Side-chain substitutions at the interface of a nanobody with a bacterial alpha-mannosidase

The starting design is a 125-residue nanobody that lays its CDR3 along a strand of a bacterial alpha-mannosidase, with CDR2 alongside. All structures and effects on binding described here are computed, and should be read as plausible estimates rather than measurements. Numbering is sequential along each chain and follows no antibody scheme.

Target sequence: MFNQALVIEAVKLAEDGSGDVIVRLYESLGERSTGLITANFESRMVQSVDLLERPVEAPGVKPGVGAAELTLRPFQLVTLRFSR

Starting design: QVQLQESGGGLVQPGGSLRLSCAASGFTSSNYAVGWFRQAPGKEREFVAASNWNGRNTNYADSVKGRFTISTDNAKNTVYLQMNSLNSGDTAVYYCAATNNGIVIFFDESQYDYWGQGTQVTVSS

In silico complex, binder last:
């Protein structure tokens, strides 16, 4: 089986009914992993959030328009909010 | 229904350039990500470049950054990979890939549902 460096664990709609998309992912190989995660739908901002879906700074997450650049530590868990 | 077919591969000298094309058909919307992967003999397939179809976001493997450019042409339903300053390490079969997943990690080949047959690129001194 080919191992993925970054694994999407869950995708759901934001609890506030805004239509924003919440994505939870983690680094799975035990290495520093750099990559881009993006939406194929129109999205304004992609940023890290806490368990209450509120914006928070997270190590290795560079927020951006329609995408976030990720440089995650081994086994780091990140929650992202894709604003619509 | 979605089909991808690569073309433009061939033999090229070191330092040369080549443009690969990937004809796409069966897409029902522009909500796709497209990418190029390559596989050298005896090695695992590796990420080269990817983009949202509309060009909003683009990503490259470090080994090709600054030398390769991915682009799309909506009028022709075609994905291109412009490869400049080629060296022997670029010798491989190049595959075009696509996905309509809403969220995509560009370098992760498991994200892509549709694949072409591959085109051979050989860089020989």
């Amino acid at each position: 089986m080919f191992n993925q460096a970054l694994v999407i664990e869950a995708v759901k709609l934001a609890e506030d009914g805004s239509g924003d998309v919440i994505v939870r992912l983690y680094e799975s190989l035990g290495e520093r992993s750099t990559g881009l995660i993006t939406a194929n739908f129109e999205s304004r901002m992609v940023q890290s959030v806490d368990l209450l879906e509120r914006p928070v700074e997270a190590p290795g997450v560079k927020p951006g328009v329609g995408a976030a650049e990720l440089t995650l530590r081994p086994f780091q868990l990140v929650t992202l909010r894709f604003s619509r | 229904q979605v089909q991808l077919q690569e073309s433009g591969g061939g033999l090229v000298q070191p330092g040369g350039s080549l443009r690969l094309s990937c004809a796409a058909s069966g897409f029902t919307s522009s909500n796709y990500a497209v990418g190029w992967f390559r596989q050298a003999p005896g090695k695992e397939r590796e990420f080269v470049a990817a983009s949202n179809w509309n060009g909003r976001n683009t990503n490259y493997a470090d080994s090709v950054k600054g030398r390769f450019t991915i682009s799309t042409d909506n009028a022709k339903n075609t994905v291109y990979l412009q490869m400049n300053s080629l060296n022997s390490g670029d010798t491989a079969v190049y595959y075009c890939a696509a996905t309509n997943n809403g969220i995509v990690i560009f370098f992760d080949e498991s994200q892509y549902d549709y694949w072409g047959q591959g085109t051979q690129v050989t860089v020989s001194s």

In CDR3, G102, V104 and F106 pair their backbones with target N40, T38 and L36, respectively. Binder I103 sits among target I8, V23, I37, A39, F41 and F82, and binder I105 lies against L6, I8 and I37. Further along the loop, F107 rests on target L6 and G35, and D108 hydrogen-bonds to target Q4. From CDR2, N52 and N57 hydrogen-bond to target T38, N59 touches target L36, and R56 forms a salt bridge with target E42. Each step makes substitutions in the best binder so far, called the template, and is compared with it.

There is reason to expect that the first substitution, F106E, makes binding weaker. In the template, the phenylalanine ring lies across target L36 and T38, whereas the variant cannot be placed reliably. A charged carboxylate is probably a poor cover for this largely nonpolar surface. The starting design remains the template.

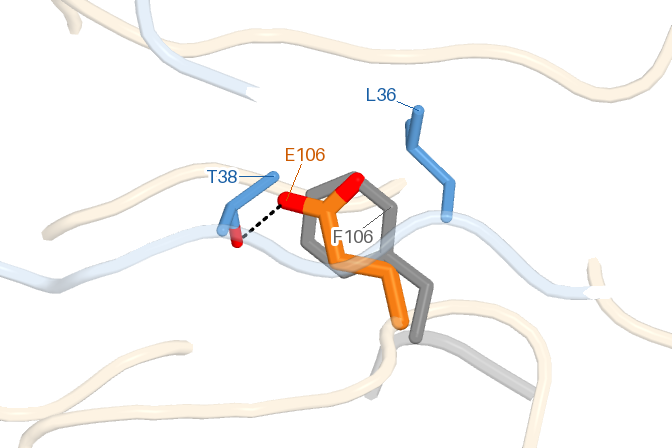
F106E beside target L36 and T38, with the old side chain in gray, the new one in orange and target residues in blue. The close-ups each come from a single predicted structure, whose polar contacts are dashed; the description keeps to bonds found in a majority of the models.

In the R56F+T99L+D108N variant, predicted recognition of the target is far poorer than in the template. The substitutions remove the charge that pairs with target E42, alter the hydrogen-bonding partner of Q4 and enlarge a residue that grazes N40. No dependable pose emerges, and the loss cannot be assigned to any one change. None is kept.

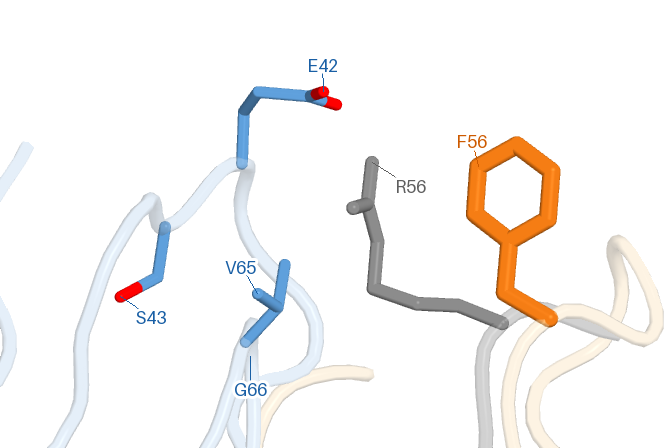
R56F with target E42, S43, V65 and G66, the variant superimposed on the earlier design's pose.

With F107S, the binder is expected to bind more tightly. The phenylalanine rests on target L6 and G35, while the serine makes no lasting contact, so the contacts do not explain the gain. A small polar residue may let the loop settle more easily. This variant becomes the template.

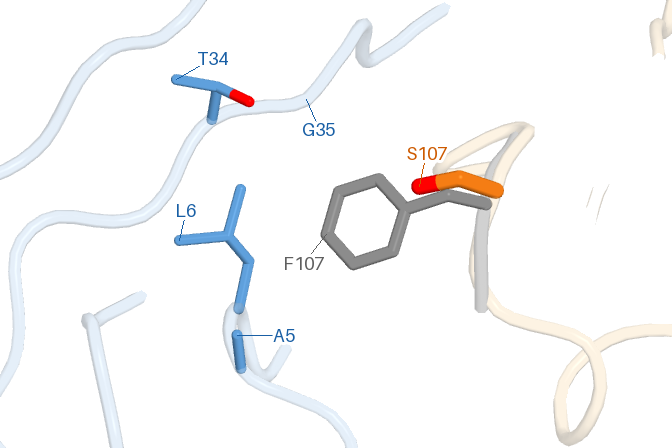
F107S with target A5, L6, T34 and G35.

Following I103F+E109A, the modelled complex shows impaired binding. The ring at 103 stays in the target's hydrophobic pocket but trades I8 and I37 for V11 and V21. Alanine at 109 meets target F2, which the glutamate hardly reaches. The pocket may suit the shape of isoleucine better, although the two effects are not separated. The template stands.

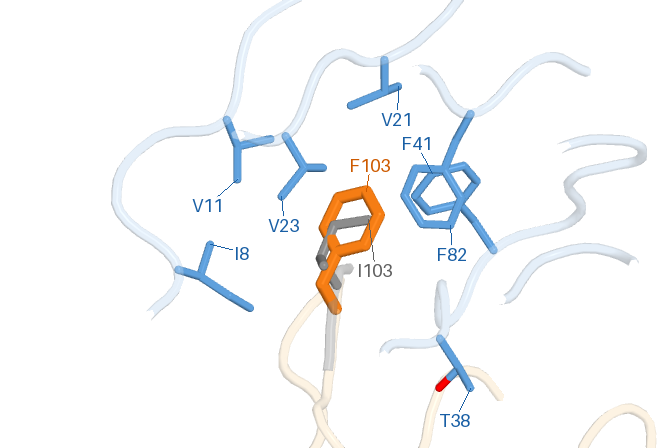
I103F among target I8, V11, V21, V23, T38, F41 and F82.

Set against the template, the N59L+F106W variant is predicted to bind much more weakly. Tryptophan retains the contacts with target L36 and T38, and leucine adds G35 to its contact with L36. Elsewhere, however, binder N57 loses target V65 and A67, and binder N101 loses its backbone hydrogen bond to N40. The new side chains, both on L36, may crowd their neighbours out of position. Both are discarded.

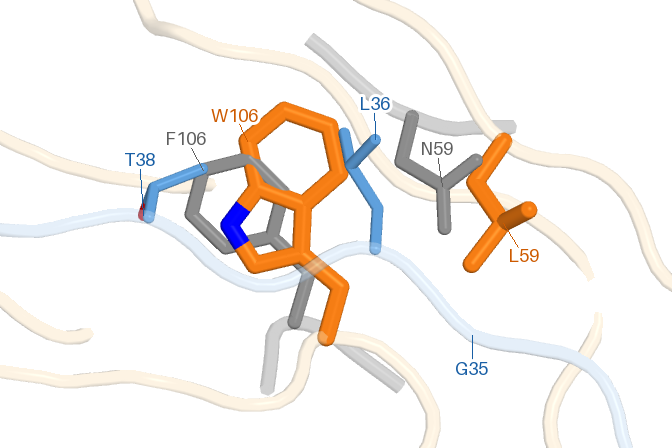
N59L+F106W with target G35, L36 and T38.

Given N100S+N101G, computed binding stays about level. Position 100 still only brushes target N40, and glycine at 101 keeps the hydrogen bond to it, which comes from the backbone and needs no side chain. Binder N57 moves a hydrogen bond from the backbone of target V65 to that of G66. The template is retained.

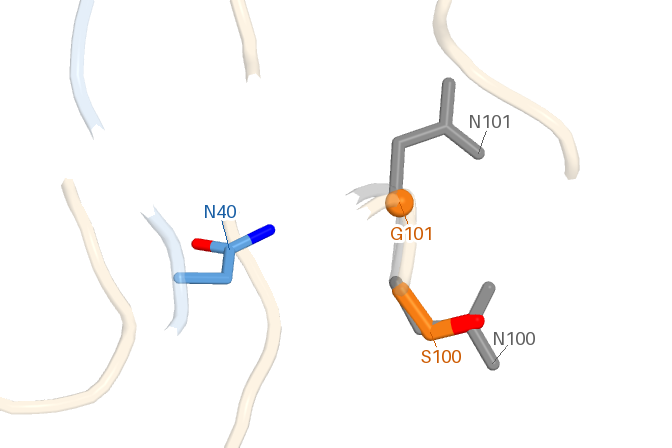
N100S+N101G with target N40.

There is reason to expect that N31D+N100M strengthens binding. In CDR1, aspartate at 31 settles against target N40, which the asparagine scarcely touches, while methionine at 100 remains as marginal to N40 as its predecessor. The closer contact at 31 is a possible cause, but neither substitution is tested alone. Both enter the template.

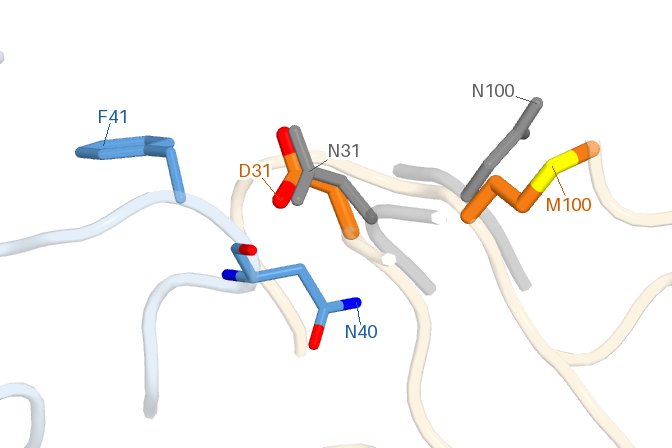
N31D+N100M with target N40 and F41.

In the D31Q+N52A+N57S variant, recognition is predicted to be far poorer. Alanine cannot make the hydrogen bonds that N52 offers to target T38 and N40. Serine at 57 still bonds to T38 but no longer reaches target A67, and glutamine at 31 draws away from N40. The combined thinning of this polar network probably accounts for the loss, and the variant is dropped.

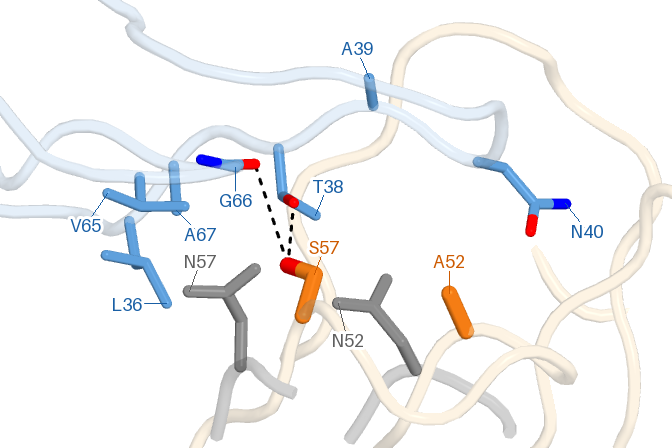
N52A and N57S with target L36, T38, A39, N40, V65, G66 and A67.

With R56W+I103L+V104F, the binder is expected to bind much less tightly. The pose shifts, and F104 takes over much of the pocket that I103 fills in the template, contacting target I8, V23, I37, F41 and F82. Position 104 gives up its backbone pairing with T38, while L103 touches target V11 and pairs with N40. Tryptophan at 56 leans on target E42, by now only a faint contact for the arginine, and the CDR2 hydrogen bonds rearrange. The new ring may pull the loop out of register, so that filling the pocket costs the original pairing. The template is unchanged.

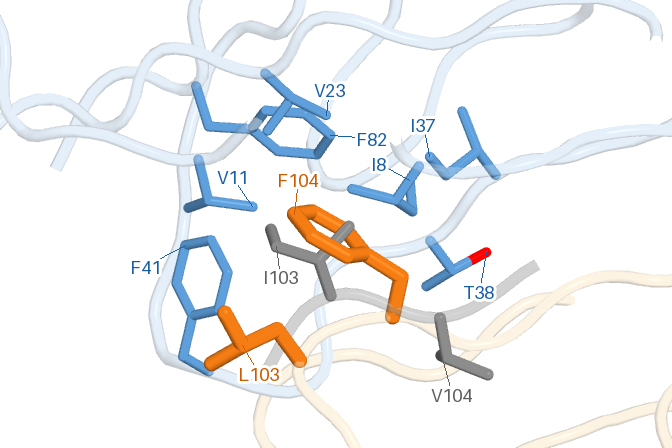
I103L and V104F with target I8, V11, V23, I37, T38, F41 and F82.

Following D108T+Q111R, the complex shows weaker predicted binding. Threonine at 108 only skims target Q4 and L6, where the aspartate rests against Q4. Arginine at 111 comes closer to target I8, which places a charge beside a nonpolar side chain. Either change could be responsible, and the pair is set aside.

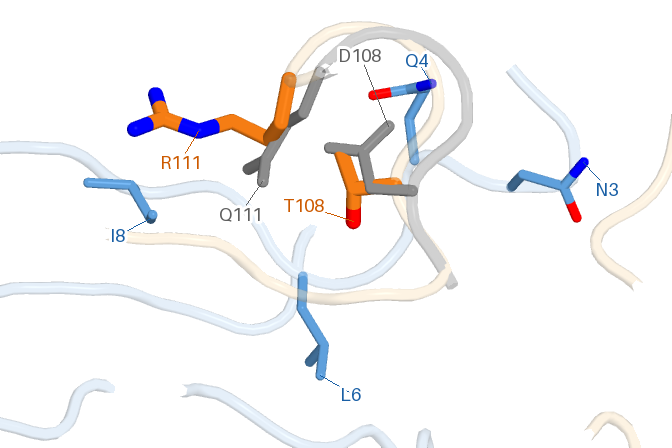
D108T+Q111R with target N3, Q4, L6 and I8.

Compared with the template, the N101H variant is expected to bind about equally well. Histidine keeps the backbone hydrogen bond to target N40, as glycine does, which suggests that the side chain here matters little. The template keeps its asparagine.

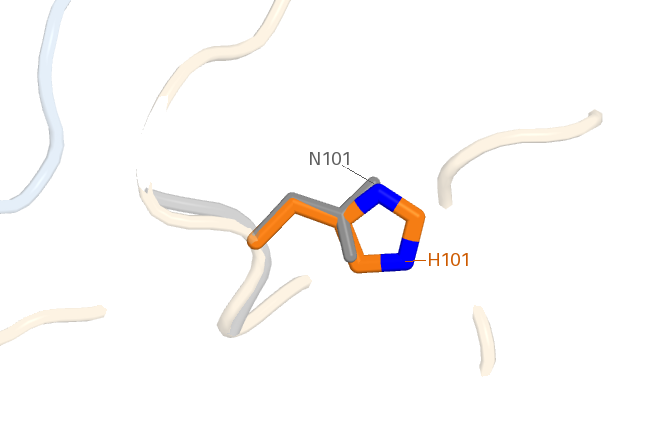
N101H, with no target residue near enough to be drawn.

Given Y32D+I103S+S110T, predicted binding drops sharply. In the template, Y32 and S110 are only glancing neighbours of target N40 and Q4, whereas I103 is buried among V21, V23, I37, A39, F41 and F82. The variant has no trustworthy pose. A small hydroxyl side chain in that hydrophobic pocket is the likeliest cause, though it is not isolated. Nothing is carried forward.

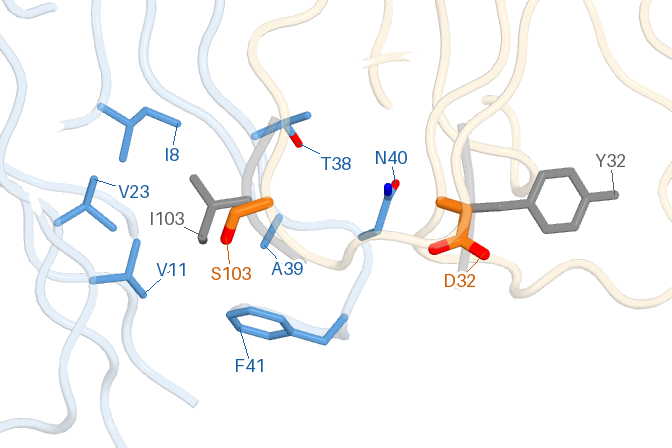
I103S and Y32D with target I8, V11, V23, T38, A39, N40 and F41, the variant superimposed on the earlier design's pose.

There is reason to expect that Y32S+E109G weakens binding. Glycine removes the side chain that now rests on target F2, and position 32 stays peripheral. Binder I103 regains target I8, but N52 loses its hydrogen bonds to T38 and N40, and N57 leaves A67. The smaller residues may support the loops less well, with effects that reach CDR2. The template stays.

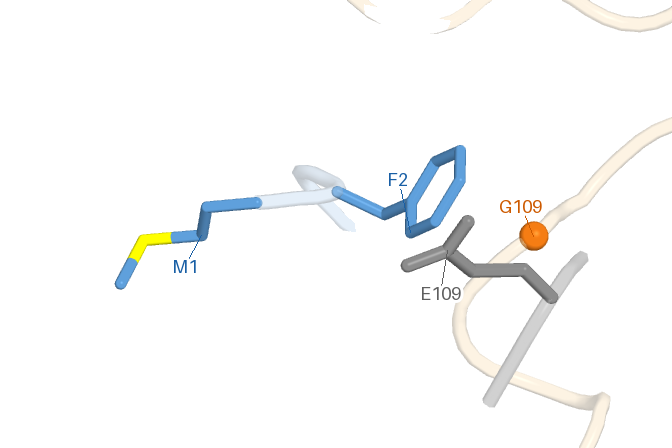
E109G with target M1 and F2.

In the N101Q+D108T+E109M variant, modelled recognition improves on the template. Glutamine preserves the backbone bond to target N40, and threonine exchanges contact with Q4 for a hydrogen bond to the backbone of target L6. Methionine lies on target F2, plausibly a better partner for an aromatic ring than glutamate, and binder I103 picks up I8. Since D108T also appears in the less favorable pairing with Q111R, it cannot be credited on its own. All three substitutions join the template.

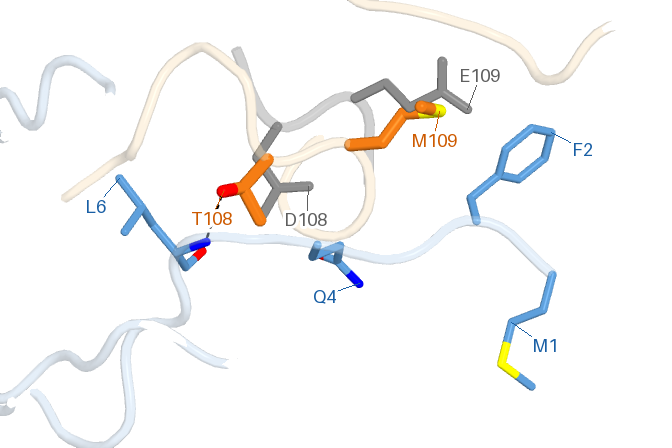
D108T and E109M with target M1, F2, Q4 and L6.

With D31T+Y32W, the binder is expected to bind less tightly. Threonine hydrogen-bonds to the backbone of target N40, while tryptophan at 32 stays at the margin. Binder W53 gains contact with target N40 and E42, but N52 loses its bonds to T38 and N40, and I103 loses V21. The new contacts apparently do not repay those displaced, and the pair is not adopted.

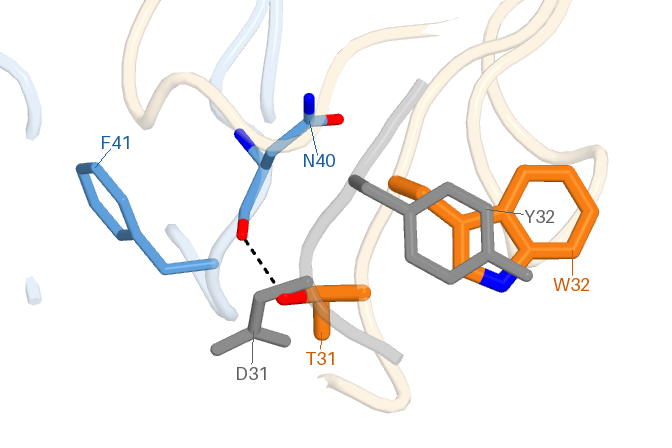
D31T+Y32W with target N40 and F41.

Following F106V, the complex shows greatly impaired computed binding. Phenylalanine spans target L36 and T38 while its backbone pairs with L36, and the valine variant finds no well-defined position. Valine is nonpolar and suits strands, but it is probably too short to cover this surface. F106 stays in the template.

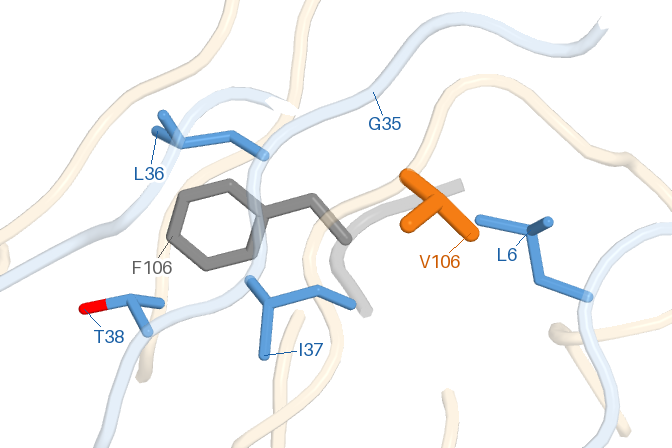
F106V with target L6, G35, L36, I37 and T38.

Relative to the template, the F106I variant is predicted to bind far more weakly. Its placement is likewise uncertain, so the fate of the contacts with target L36 and T38 cannot be read. Slightly more aliphatic bulk does not replace phenylalanine, which suggests that the flat ring itself matters. The substitution is discarded.

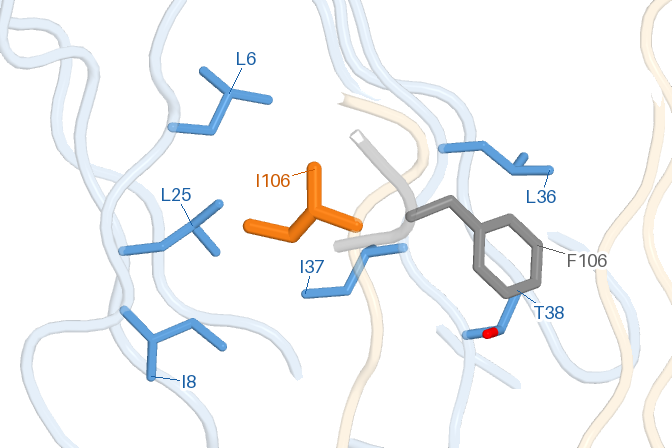
F106I with target L6, I8, L25, L36, I37 and T38.

Given V104T, expected binding falls steeply. Threonine keeps the backbone pairing with target T38 and adds a hydrogen bond to N40, while binder T99 loses its own backbone bond to N40. The hydroxyl may compete for that residue or be costly to bury, although these small changes hardly explain so large a loss. Valine is retained.

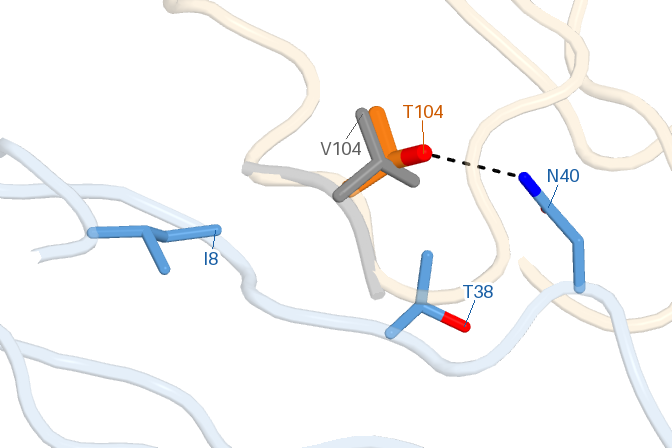
V104T with target I8, T38 and N40.

There is reason to expect that T99R makes binding much weaker. The backbone hydrogen bond from position 99 to target N40 gives way to a slight touch. Binder N57, I103 and T108 also lose their contacts with target A67, V21 and L6, respectively. Such scattered losses suggest that the long, charged side chain disturbs the seating of the whole binder. The template keeps threonine.

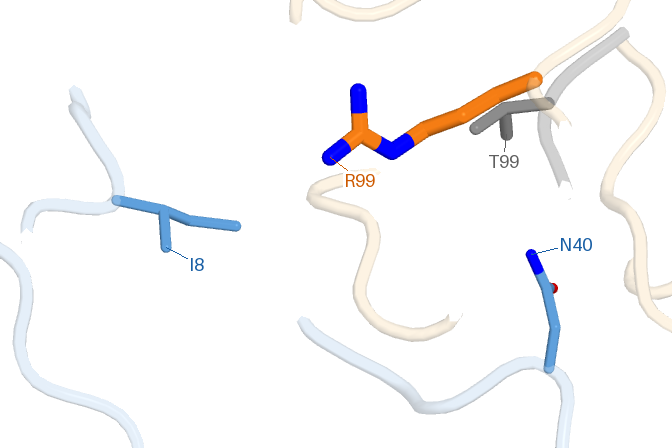
T99R with target I8 and N40.

The best design overall carries N31D+N100M+N101Q+F107S+D108T+E109M. It is predicted to bind far better than the starting design, and its interface is modelled with confidence. The original strand pairing persists, while binder E44, M109, S110 and T108 engage target M1, F2, Q4 and L6, respectively.

Final design: QVQLQESGGGLVQPGGSLRLSCAASGFTSSDYAVGWFRQAPGKEREFVAASNWNGRNTNYADSVKGRFTISTDNAKNTVYLQMNSLNSGDTAVYYCAATMQGIVIFSTMSQYDYWGQGTQVTVSS

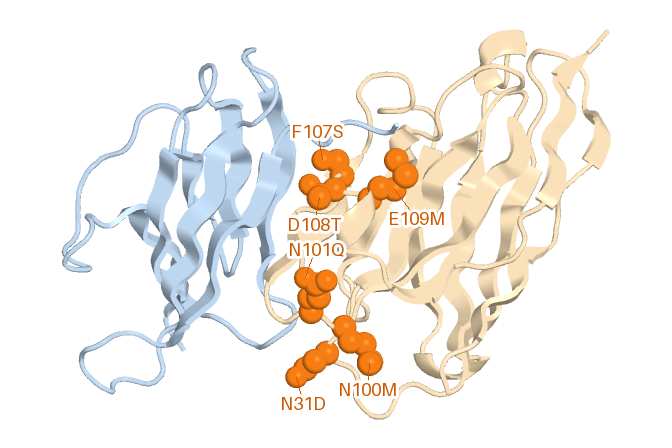
The whole final complex, with the target in pale blue, the binder in pale orange and the side chains that differ from the start as orange spheres.

For this target, the predictions favor a CDR3 that pairs its backbone with the stretch from L36 to N40 through G102, V104 and F106. They favor isoleucine at 103 for the hydrophobic pocket, although its replacements are seen only alongside other substitutions, and the small, nonpolar valine at 104. Position 106 does best with phenylalanine: glutamate, valine and isoleucine each fall short, as does tryptophan together with N59L. Binder I105 covers target L6, I8 and I37 but is never varied. Around this core, the favored designs keep N52 and N57 for hydrogen bonds near target T38 and N40, and keep the compact T99.

The predicted gains lie at the edges of the interface. Serine in place of phenylalanine at 107 helps by itself, whereas D31, M100, Q101, T108 and M109 are supported only in combination, and position 101 accepts varied side chains. The predictions argue against polar residues at 103, 104 or 106, a long charged residue at 99, and added bulk that shifts the strand pairing or wins new contacts at the expense of the CDR2 hydrogen bonds.